A nanobody on a HicB-family antitoxin, one design at a time

The surface that the binder covers is a strand edge beside a helix face, and much of it is acidic, with small greasy patches in between. It belongs to a bacterial antitoxin component of the HicB family, from a toxin-antitoxin system. The binder is a nanobody that reaches this surface mostly with its long CDR3 loop. Every structure and every outcome described here is computed, not measured, so whether any of these designs really binds is unknown.

Target sequence: MKKMLKIPLLLEPQVEGGWTITSPLIPELITEIDKIEELNTCVNDAVLAVFELYADSGKQLPATIRTENTGSPVLFDSLIMAEV

Starting nanobody: QVQLVESGGGLVQAGGSLRLSCAASGRSISDLNMGWFRQAPGKEREIVGAISWNGDETYYADSVRGRVTISRDYAQNTVYLQMNSLKPEDTAVYYCAANLQKFLSKRALERIYYYWGQGTQVTVSS

The predicted pose of the binder on its target:
């Protein structure tokens, strides 16, 4: 059964360009992107890898992870790179 | 469960060669990004090299450039680190490590590796 998870992310700029991505609520969630538009794809990939890791070790997702019903409005903040 | 077991370490003379093995179980190595790391006494653990899950991309640290090669044997579900022209400075415990992410642009960052072997000692005598 699919659920929508709201996972807080920290994007740390890298000296060579791009970002290292972590989550304060999921210590094992670590990935990297070169461009901001890769964020959704790379984070989803990393989350699935963490689910596999937790299944392997019998660990549960932190209870503080928020889930949302798919039929309800969700406030979402987006990140874009733009000339202003 | 993904498990990794290193083997093939030992004592070797400077200038010699050694091949380390990392036998994986629980998943096919075709699903795993694999990295080799080493830690010398009194030093921080450092990457030696890495190979992507589909085998298309490899990375080697400058300290071993031109002296090491990562290869894979799917039938044995094993990843190898071939080390040539060994130096006393290569003396360390060598670890293999893995992660399951399919969309990684960089594989040198130690923090992305979830699964680790126990390590195998390599000692290079002068």
């Amino acid at each position: 059964m699919k659920k929508m998870l709201k996972i807080p992310l920290l994007l740390e700029p890298q000296v060579e360009g791009g970002w290292t991505i972590t989550s304060p609520l999921i210590p094992e969630l670590i990935t990297e992107i070169d461009k901001i538009e890769e964020l959704n794809t790379c984070v989803n990939d990393a989350v699935l890898a963490v689910f596999e890791l937790y299944a392997d070790s019998g660990k549960q997702l932190p209870a503080t992870i928020r889930t949302e019903n798919t039929g309800s409005p969700v406030l979402f903040d987006s990140l874009i790179m733009a000339e202003v | 469960q993904v498990q990794l077991v290193e083997s093939g370490g030992g004592l070797v003379q400077a200038g010699g060669s050694l091949r380390l093995s990392c036998a994986a179980s629980g998943r096919s190595i075709s699903d795993l990004n694999m990295g080799w790391f080493r830690q010398a006494p009194g030093k921080e653990r450092e990457i030696v090299g890495a190979i992507s899950w589909n085998g298309d991309e490899t990375y080697y640290a400058d300290s071993v450039r031109g002296r090491v090669t990562i290869s894979r044997d799917y039938a044995q579900n094993t990843v190898y680190l071939q080390m040539n022209s060994l130096k006393p400075e290569d003396t360390a415990v060598y670890y293999c490590a893995a992660n399951l992410q399919k969309f990684l642009s960089k594989r040198a960052l130690e923090r992305i590796y979830y699964y680790w072997g126990q390590g195998t000692q390599v000692t290079v005598s002068s």

Residues are numbered sequentially along each chain. On the target, the strand offers I30, T31 and E32, and the helices offer D45, A46, A49, E52, L53 and D56. On the starting binder, Q101 and K106 work along the strand, Y114 and Y115 rest on the helix, and R27 in CDR1 forms a salt bridge with E52. This starting design is the first incumbent; a later design replaces it only if it is predicted to bind better.

Q: The first design carries Q101->E, L109->Q and R111->Y. In the incumbent, Q101's side chain hydrogen-bonds to T31 and to the backbone of I30 and rests on A46, L109 lightly brushes T20 and E32, and R111 lies against I30. I only have budget for variants that improve binding. Does this one qualify?

A: It doesn't; predicted binding drops sharply, and the incumbent stays. The model finds no placement it trusts, so the new contacts are unknown. Losing the Q101 amide is one plausible cause, but the three substitutions can't be separated.

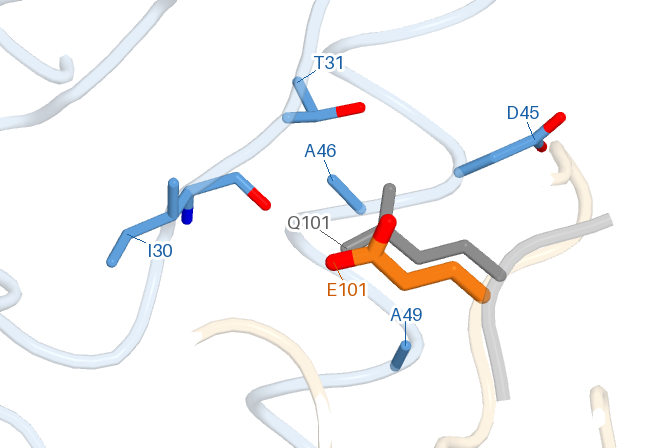
Close-up of Q101->E, with the old side chain in gray, the new one in orange and target residues I30, T31, D45, A46 and A49 in blue. Here and below, any dashes link polar atoms that lie close in one sampled model; a bond that most other predictions lack is treated as absent in the text.

Q: Next come Q101->Y, K102->Y and Y114->T. Q101 has the strand contacts just described, K102 hydrogen-bonds to D45 through its own backbone, and Y114 packs against A49 and L53. True or false: this trio would boost the binder's affinity for the target.

A: False; predicted affinity falls by a large margin, and the incumbent stays. Again the model can't settle the complex. Threonine is much smaller than tyrosine and would probably fill less space over L53, though the fault could lie with any of the three.

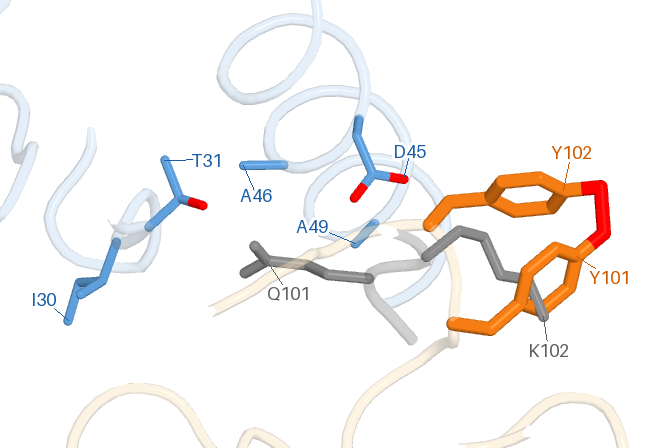
Close-up of Q101->Y and K102->Y, the variant laid onto the earlier design's pose, with target residues I30, T31, D45, A46 and A49.

Q: This design combines L109->H, I112->L and Y114->W. L109 only grazes T20 and E32, I112 sits on I30, and Y114 covers A49 and L53. Is the variant worth pursuing for binding?

A: Not for binding; it is predicted to be about level, and the incumbent stays. L112 still sits on I30, W114 extends its packing to V50, and H109 touches the target as lightly as before. Each swap probably keeps enough of the old character, greasy at 112 and aromatic at 114, to hold the interface without improving it.

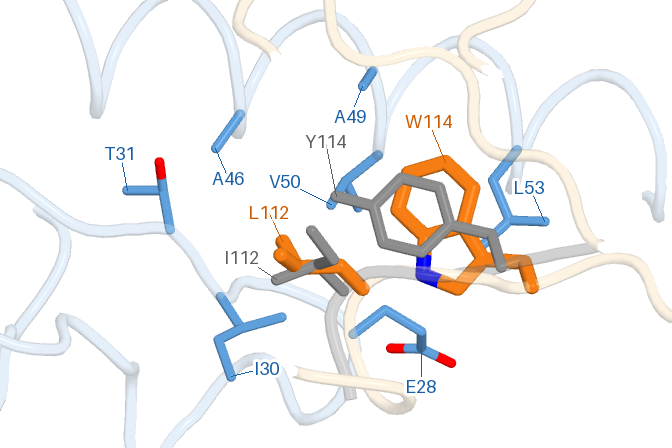
Close-up of I112->L and Y114->W, with target residues E28, I30, T31, A46, A49, V50 and L53.

Q: Here a single substitution, L104->N, is made at a leucine that lightly touches T31. Assess whether it damages binding to the target.

A: It doesn't; predicted binding is stable, and the incumbent stays. N104 gains a hydrogen bond to T31, and L109 now packs on I30 and E32. A polar side chain suits threonine, but this spot may lie too near the rim for one bond to count for much.

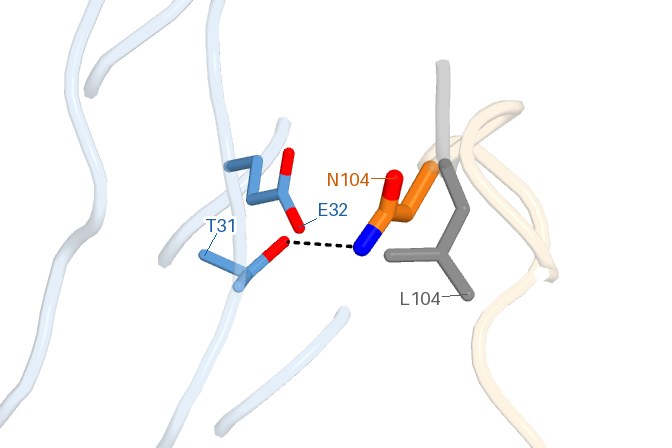
Close-up of L104->N, with target residues T31 and E32.

Q: Now Q101->P, I112->T and Y114->W arrive together. Q101 bonds to the strand at I30 and T31, I112 packs on I30, and Y114 packs on A49 and L53. Does this strengthen or weaken the complex with the target?

A: It weakens it, by a wide margin in the prediction, so the incumbent stays. No reliable placement emerges. Proline has no amide to replace glutamine's, and threonine is less greasy than isoleucine against I30; either could contribute, and the design doesn't say which.

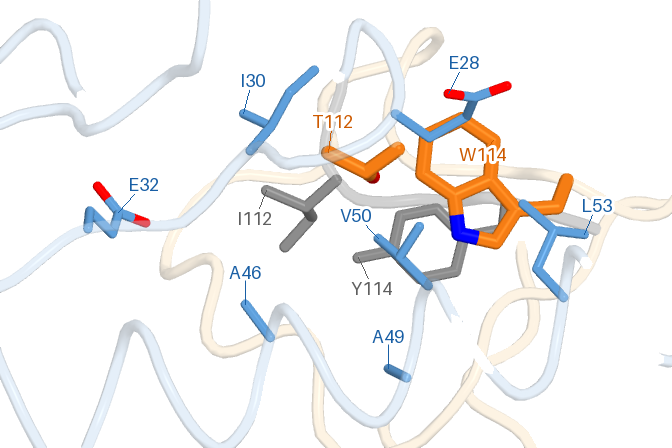
Close-up of I112->T and Y114->W, with target residues E28, I30, E32, A46, A49, V50 and L53.

Q: This time R27->P, I112->W and Y115->L are tried. R27 makes the salt bridge with E52, I112 sits on I30, and Y115 packs on L53 and hydrogen-bonds to D56. Would the trio be a gain or a loss for binding to the target?

A: A loss, and a large one by prediction; the incumbent stays. The model is unsure how the partners fit together. Proline carries no charge to pair with E52, which may hurt, but the bulkier tryptophan is an equally open suspect.

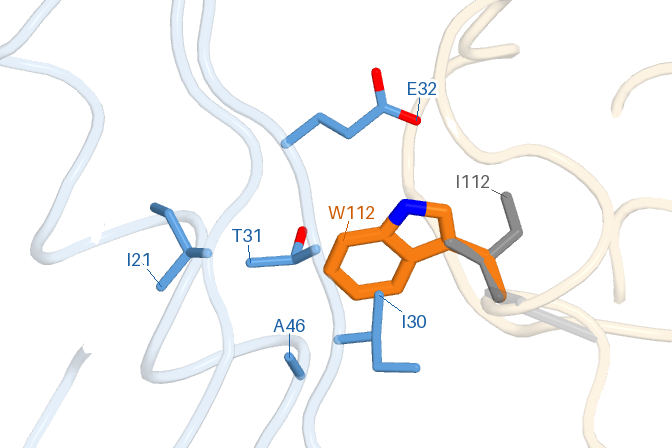
Close-up of I112->W, the variant laid onto the earlier design's pose, with target residues I21, I30, T31, E32 and A46.

Q: Y115->L now stands alone, replacing the tyrosine that packs on L53 and hydrogen-bonds to D56. I only have budget for variants that improve binding. Does it qualify?

A: It doesn't; predicted binding is flat, and the incumbent stays. L115 keeps no lasting contact with the target, while R107 picks up a salt bridge with E16. That new charge pair may offset what the tyrosine gave up.

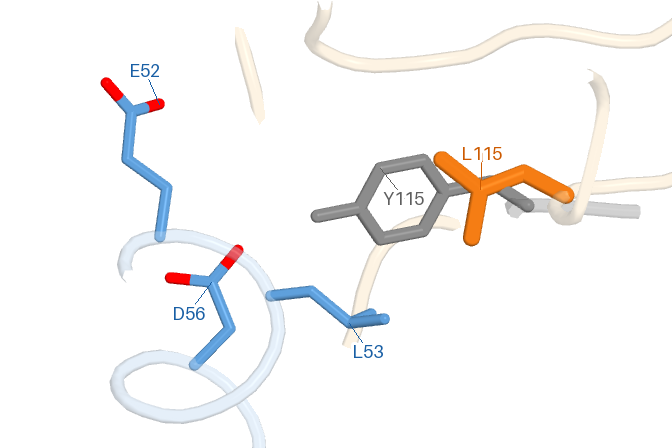
Close-up of Y115->L, with target residues E52, L53 and D56.

Q: The next design pairs N54->D in CDR2 with Q101->R. N54 has no lasting contact with the target, while Q101 holds I30 and T31 and rests on A46. True or false: the pair would boost the binder's affinity for the target.

A: False; predicted affinity goes down heavily, and the incumbent stays. The model commits to no arrangement. A positive charge might seem welcome on an acidic surface, but arginine is longer than glutamine and lacks its amide, which may matter more at 101. N54->D could also play a part.

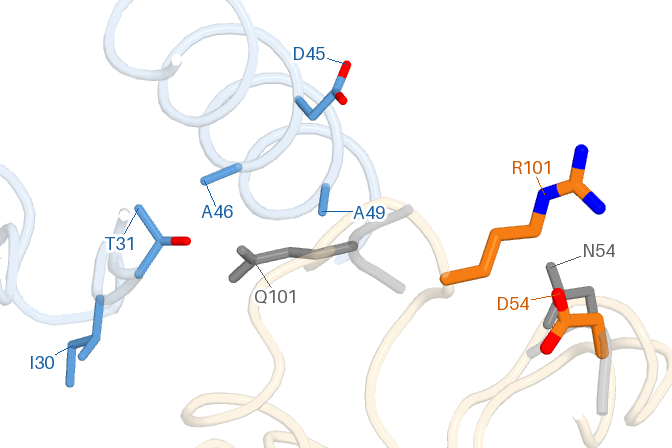
Close-up of N54->D and Q101->R, with target residues I30, T31, D45, A46 and A49.

Q: Q101->N, S105->L and I112->L come as a set. Q101 has its usual strand bonds, S105 lightly touches E32 and D34, and I112 packs on I30. Is this variant worth pursuing for binding?

A: No, it is predicted to bind worse, and the incumbent stays. The contacts can't be read with confidence. Asparagine has the same amide as glutamine on a shorter side chain, so it may not reach the strand as well, though the other two substitutions leave that unproven.

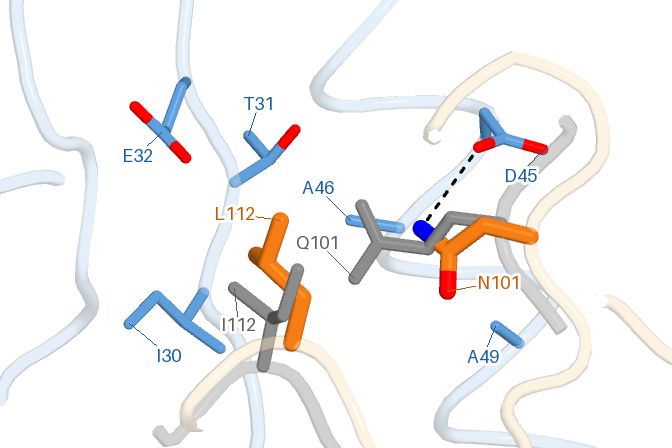
Close-up of Q101->N and I112->L, with target residues I30, T31, E32, D45, A46 and A49.

Q: Q101->R returns, now with Y114->W. Q101 bonds to I30 and T31, and Y114 lies over A49 and L53. Assess whether the pair damages binding to the target.

A: It does; predicted binding suffers badly, and the incumbent stays. Once more the pose is unsettled. W114 was tolerated in an earlier design that kept Q101, so the arginine is the likelier problem, but this is an inference across different designs.

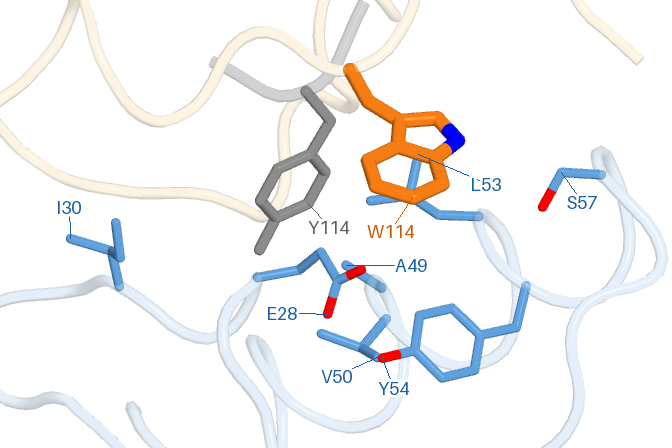
Close-up of Y114->W, with target residues E28, I30, A49, V50, L53, Y54 and S57.

Q: F103->Y and L104->F are neighbors in the loop. F103 packs on T41 and D45 and hydrogen-bonds to D45 through its own backbone; L104 just touches T31. Does the pair strengthen or weaken the complex with the target?

A: Neither, according to the prediction, so the incumbent stays. Y103 keeps the backbone bond to D45 but turns to E32, packing on it and hydrogen-bonding to it. F104 has no lasting contact, and R107 forms a salt bridge with E16. The tyrosine probably trades one set of contacts for another of similar worth.

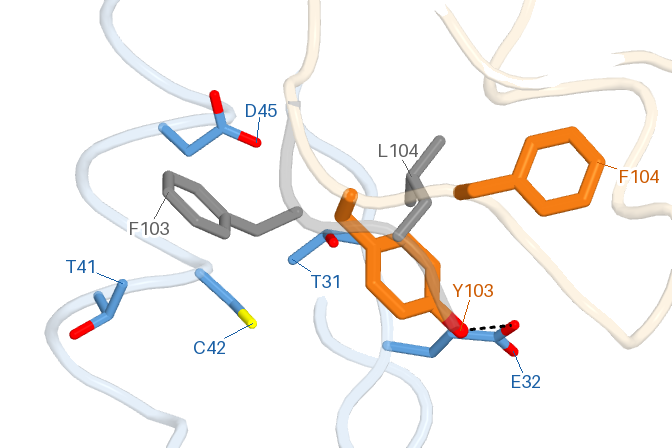
Close-up of F103->Y and L104->F, with target residues T31, E32, T41, C42 and D45.

Q: This design joins S105->L with A108->N. S105 lightly touches E32 and D34, and A108 has no lasting contact. Would the pair be a gain or a loss for binding to the target?

A: A gain, by prediction, and this design becomes the incumbent. L105 packs on T31 and E32. N108 packs on I30, its side chain hydrogen-bonds to T20 and E32, and its backbone also bonds to E32. Asparagine can form side-chain hydrogen bonds that alanine can't, which likely helps, but the two substitutions share the credit.

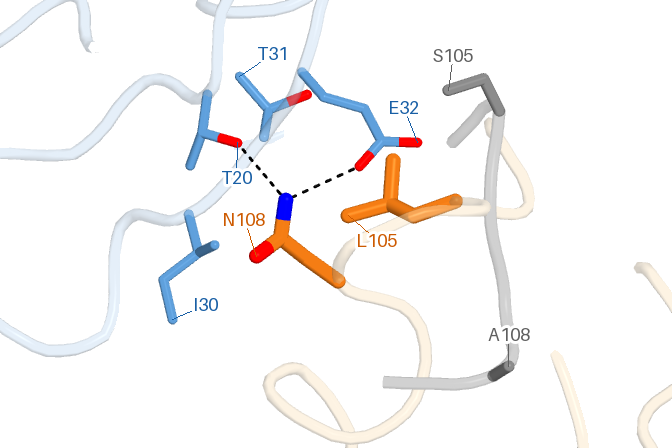
Close-up of S105->L and A108->N, the old binder laid onto the new pose, with target residues T20, I30, T31 and E32.

Q: Starting from that incumbent, L105->S restores the serine and Y115->V is added. L105 packs on T31 and E32; Y115 packs on L53 and D56 and hydrogen-bonds to D56. I only have budget for variants that improve binding. Does this pair qualify?

A: It doesn't; predicted binding is about unchanged, and the incumbent keeps L105 and Y115. S105 hydrogen-bonds to E32, while V115 has no lasting contact. R27 gains a salt bridge with D56, which may make up for part of what is lost there.

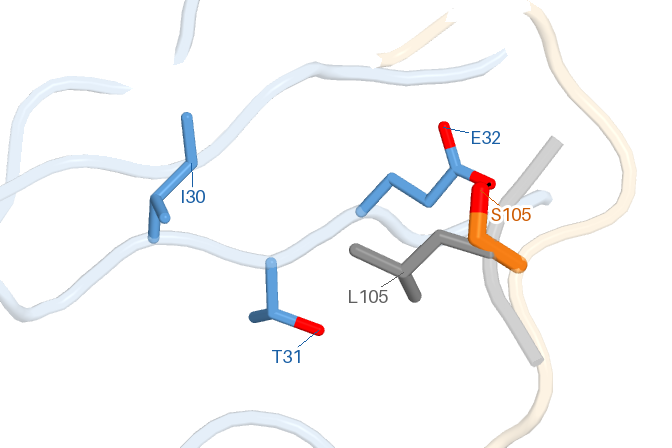
Close-up of L105->S, with target residues I30, T31 and E32.

Q: F103->Q is made alone. F103 packs on T41, C42 and D45, and its backbone hydrogen-bonds to D45. True or false: this would boost the binder's affinity for the target.

A: True; affinity is predicted to go up, and this design is the new incumbent. Q103 keeps the backbone bond to D45, and its side chain hydrogen-bonds to T31 and to the backbone of E32. An amide probably suits this polar strand edge better than a greasy ring does. Being a lone substitution, it earns the credit.

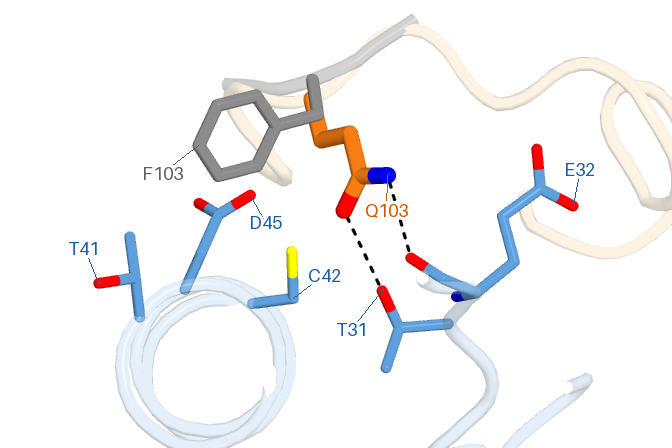
Close-up of F103->Q, with target residues T31, E32, T41, C42 and D45.

Q: L104->F, K106->R and Y114->F are now added. L104 has no lasting contact, K106 hydrogen-bonds to E32 through its backbone, and Y114 packs on E28 and L53 and hydrogen-bonds to the backbone of E28. Is the variant worth pursuing for binding?

A: Yes, it is predicted to bind better, and it becomes the incumbent. Yet the contacts don't explain why: F104 still touches nothing lasting, R106 keeps the same backbone bond, and F114 keeps the packing but loses the hydrogen bond. The gain belongs to the trio.

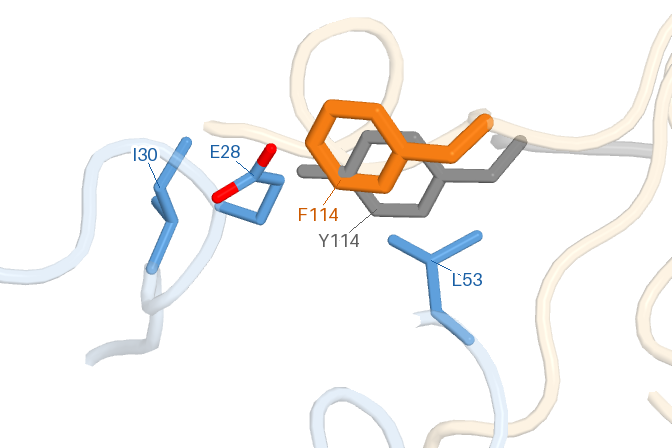
Close-up of Y114->F, with target residues E28, I30 and L53.

Q: R107->L replaces an arginine that packs on Q14 and E32 and hydrogen-bonds to E32 through its backbone. Assess whether it damages binding to the target.

A: It does; predicted binding suffers severely, and the incumbent stays. The pose shifts, L107 has no lasting contact, and Q103 loses its bond to T31, even though R106 forms salt bridges with E16 and E32. Giving up a positive charge beside acidic residues is a likely reason.

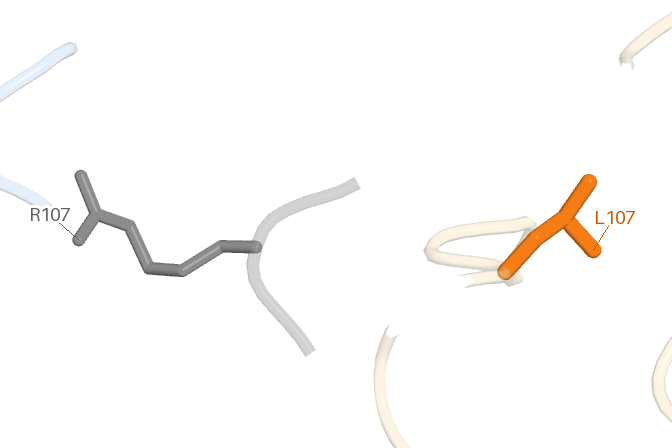
Close-up of R107->L, the old binder laid onto the new pose, with no target residue close enough to be drawn.

The best design overall is therefore the one that carries S105->L, A108->N, F103->Q, L104->F, K106->R and Y114->F. It is predicted to bind far better than the starting nanobody.

Final nanobody: QVQLVESGGGLVQAGGSLRLSCAASGRSISDLNMGWFRQAPGKEREIVGAISWNGDETYYADSVRGRVTISRDYAQNTVYLQMNSLKPEDTAVYYCAANLQKQFLRRNLERIYFYWGQGTQVTVSS

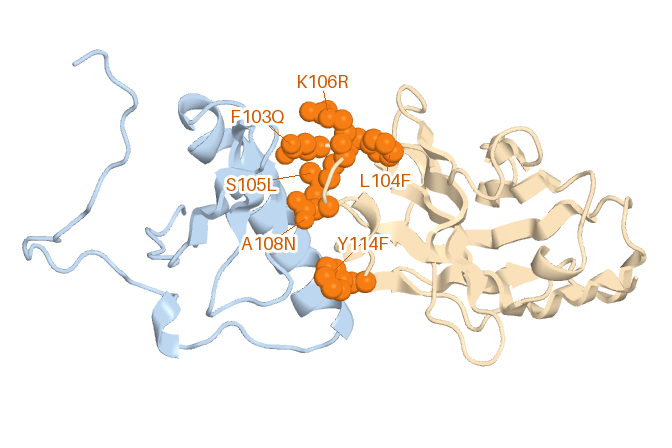
The whole final complex, with the target in pale blue, the binder in pale orange and the side chains that differ from the start as orange spheres.

What does this target want from a binder? The predictions favor a CDR3 that meets the strand at T31 and E32 with polar side chains. Glutamine at 103 has the clearest support, since it was tested alone. Asparagine at 108 looks useful too, though it came with L105. Keep glutamine at 101: every design that replaced it, with E, Y, P, R or N, is predicted to lose ground, although always alongside other substitutions. Keep arginine at 107, where leucine alone costs a great deal, and be wary of giving up R27, which pairs with E52. At 112, a greasy side chain that fits I30 seems best; leucine held level in one design, while threonine and tryptophan appear only in poor ones. At 114, a broad aromatic ring over L53 is the safer choice, with phenylalanine in the best design. Position 115 is more forgiving, as leucine alone changes little. The main things to avoid are disturbing Q101 and stripping positive charge from the loop where it faces the target's acidic residues.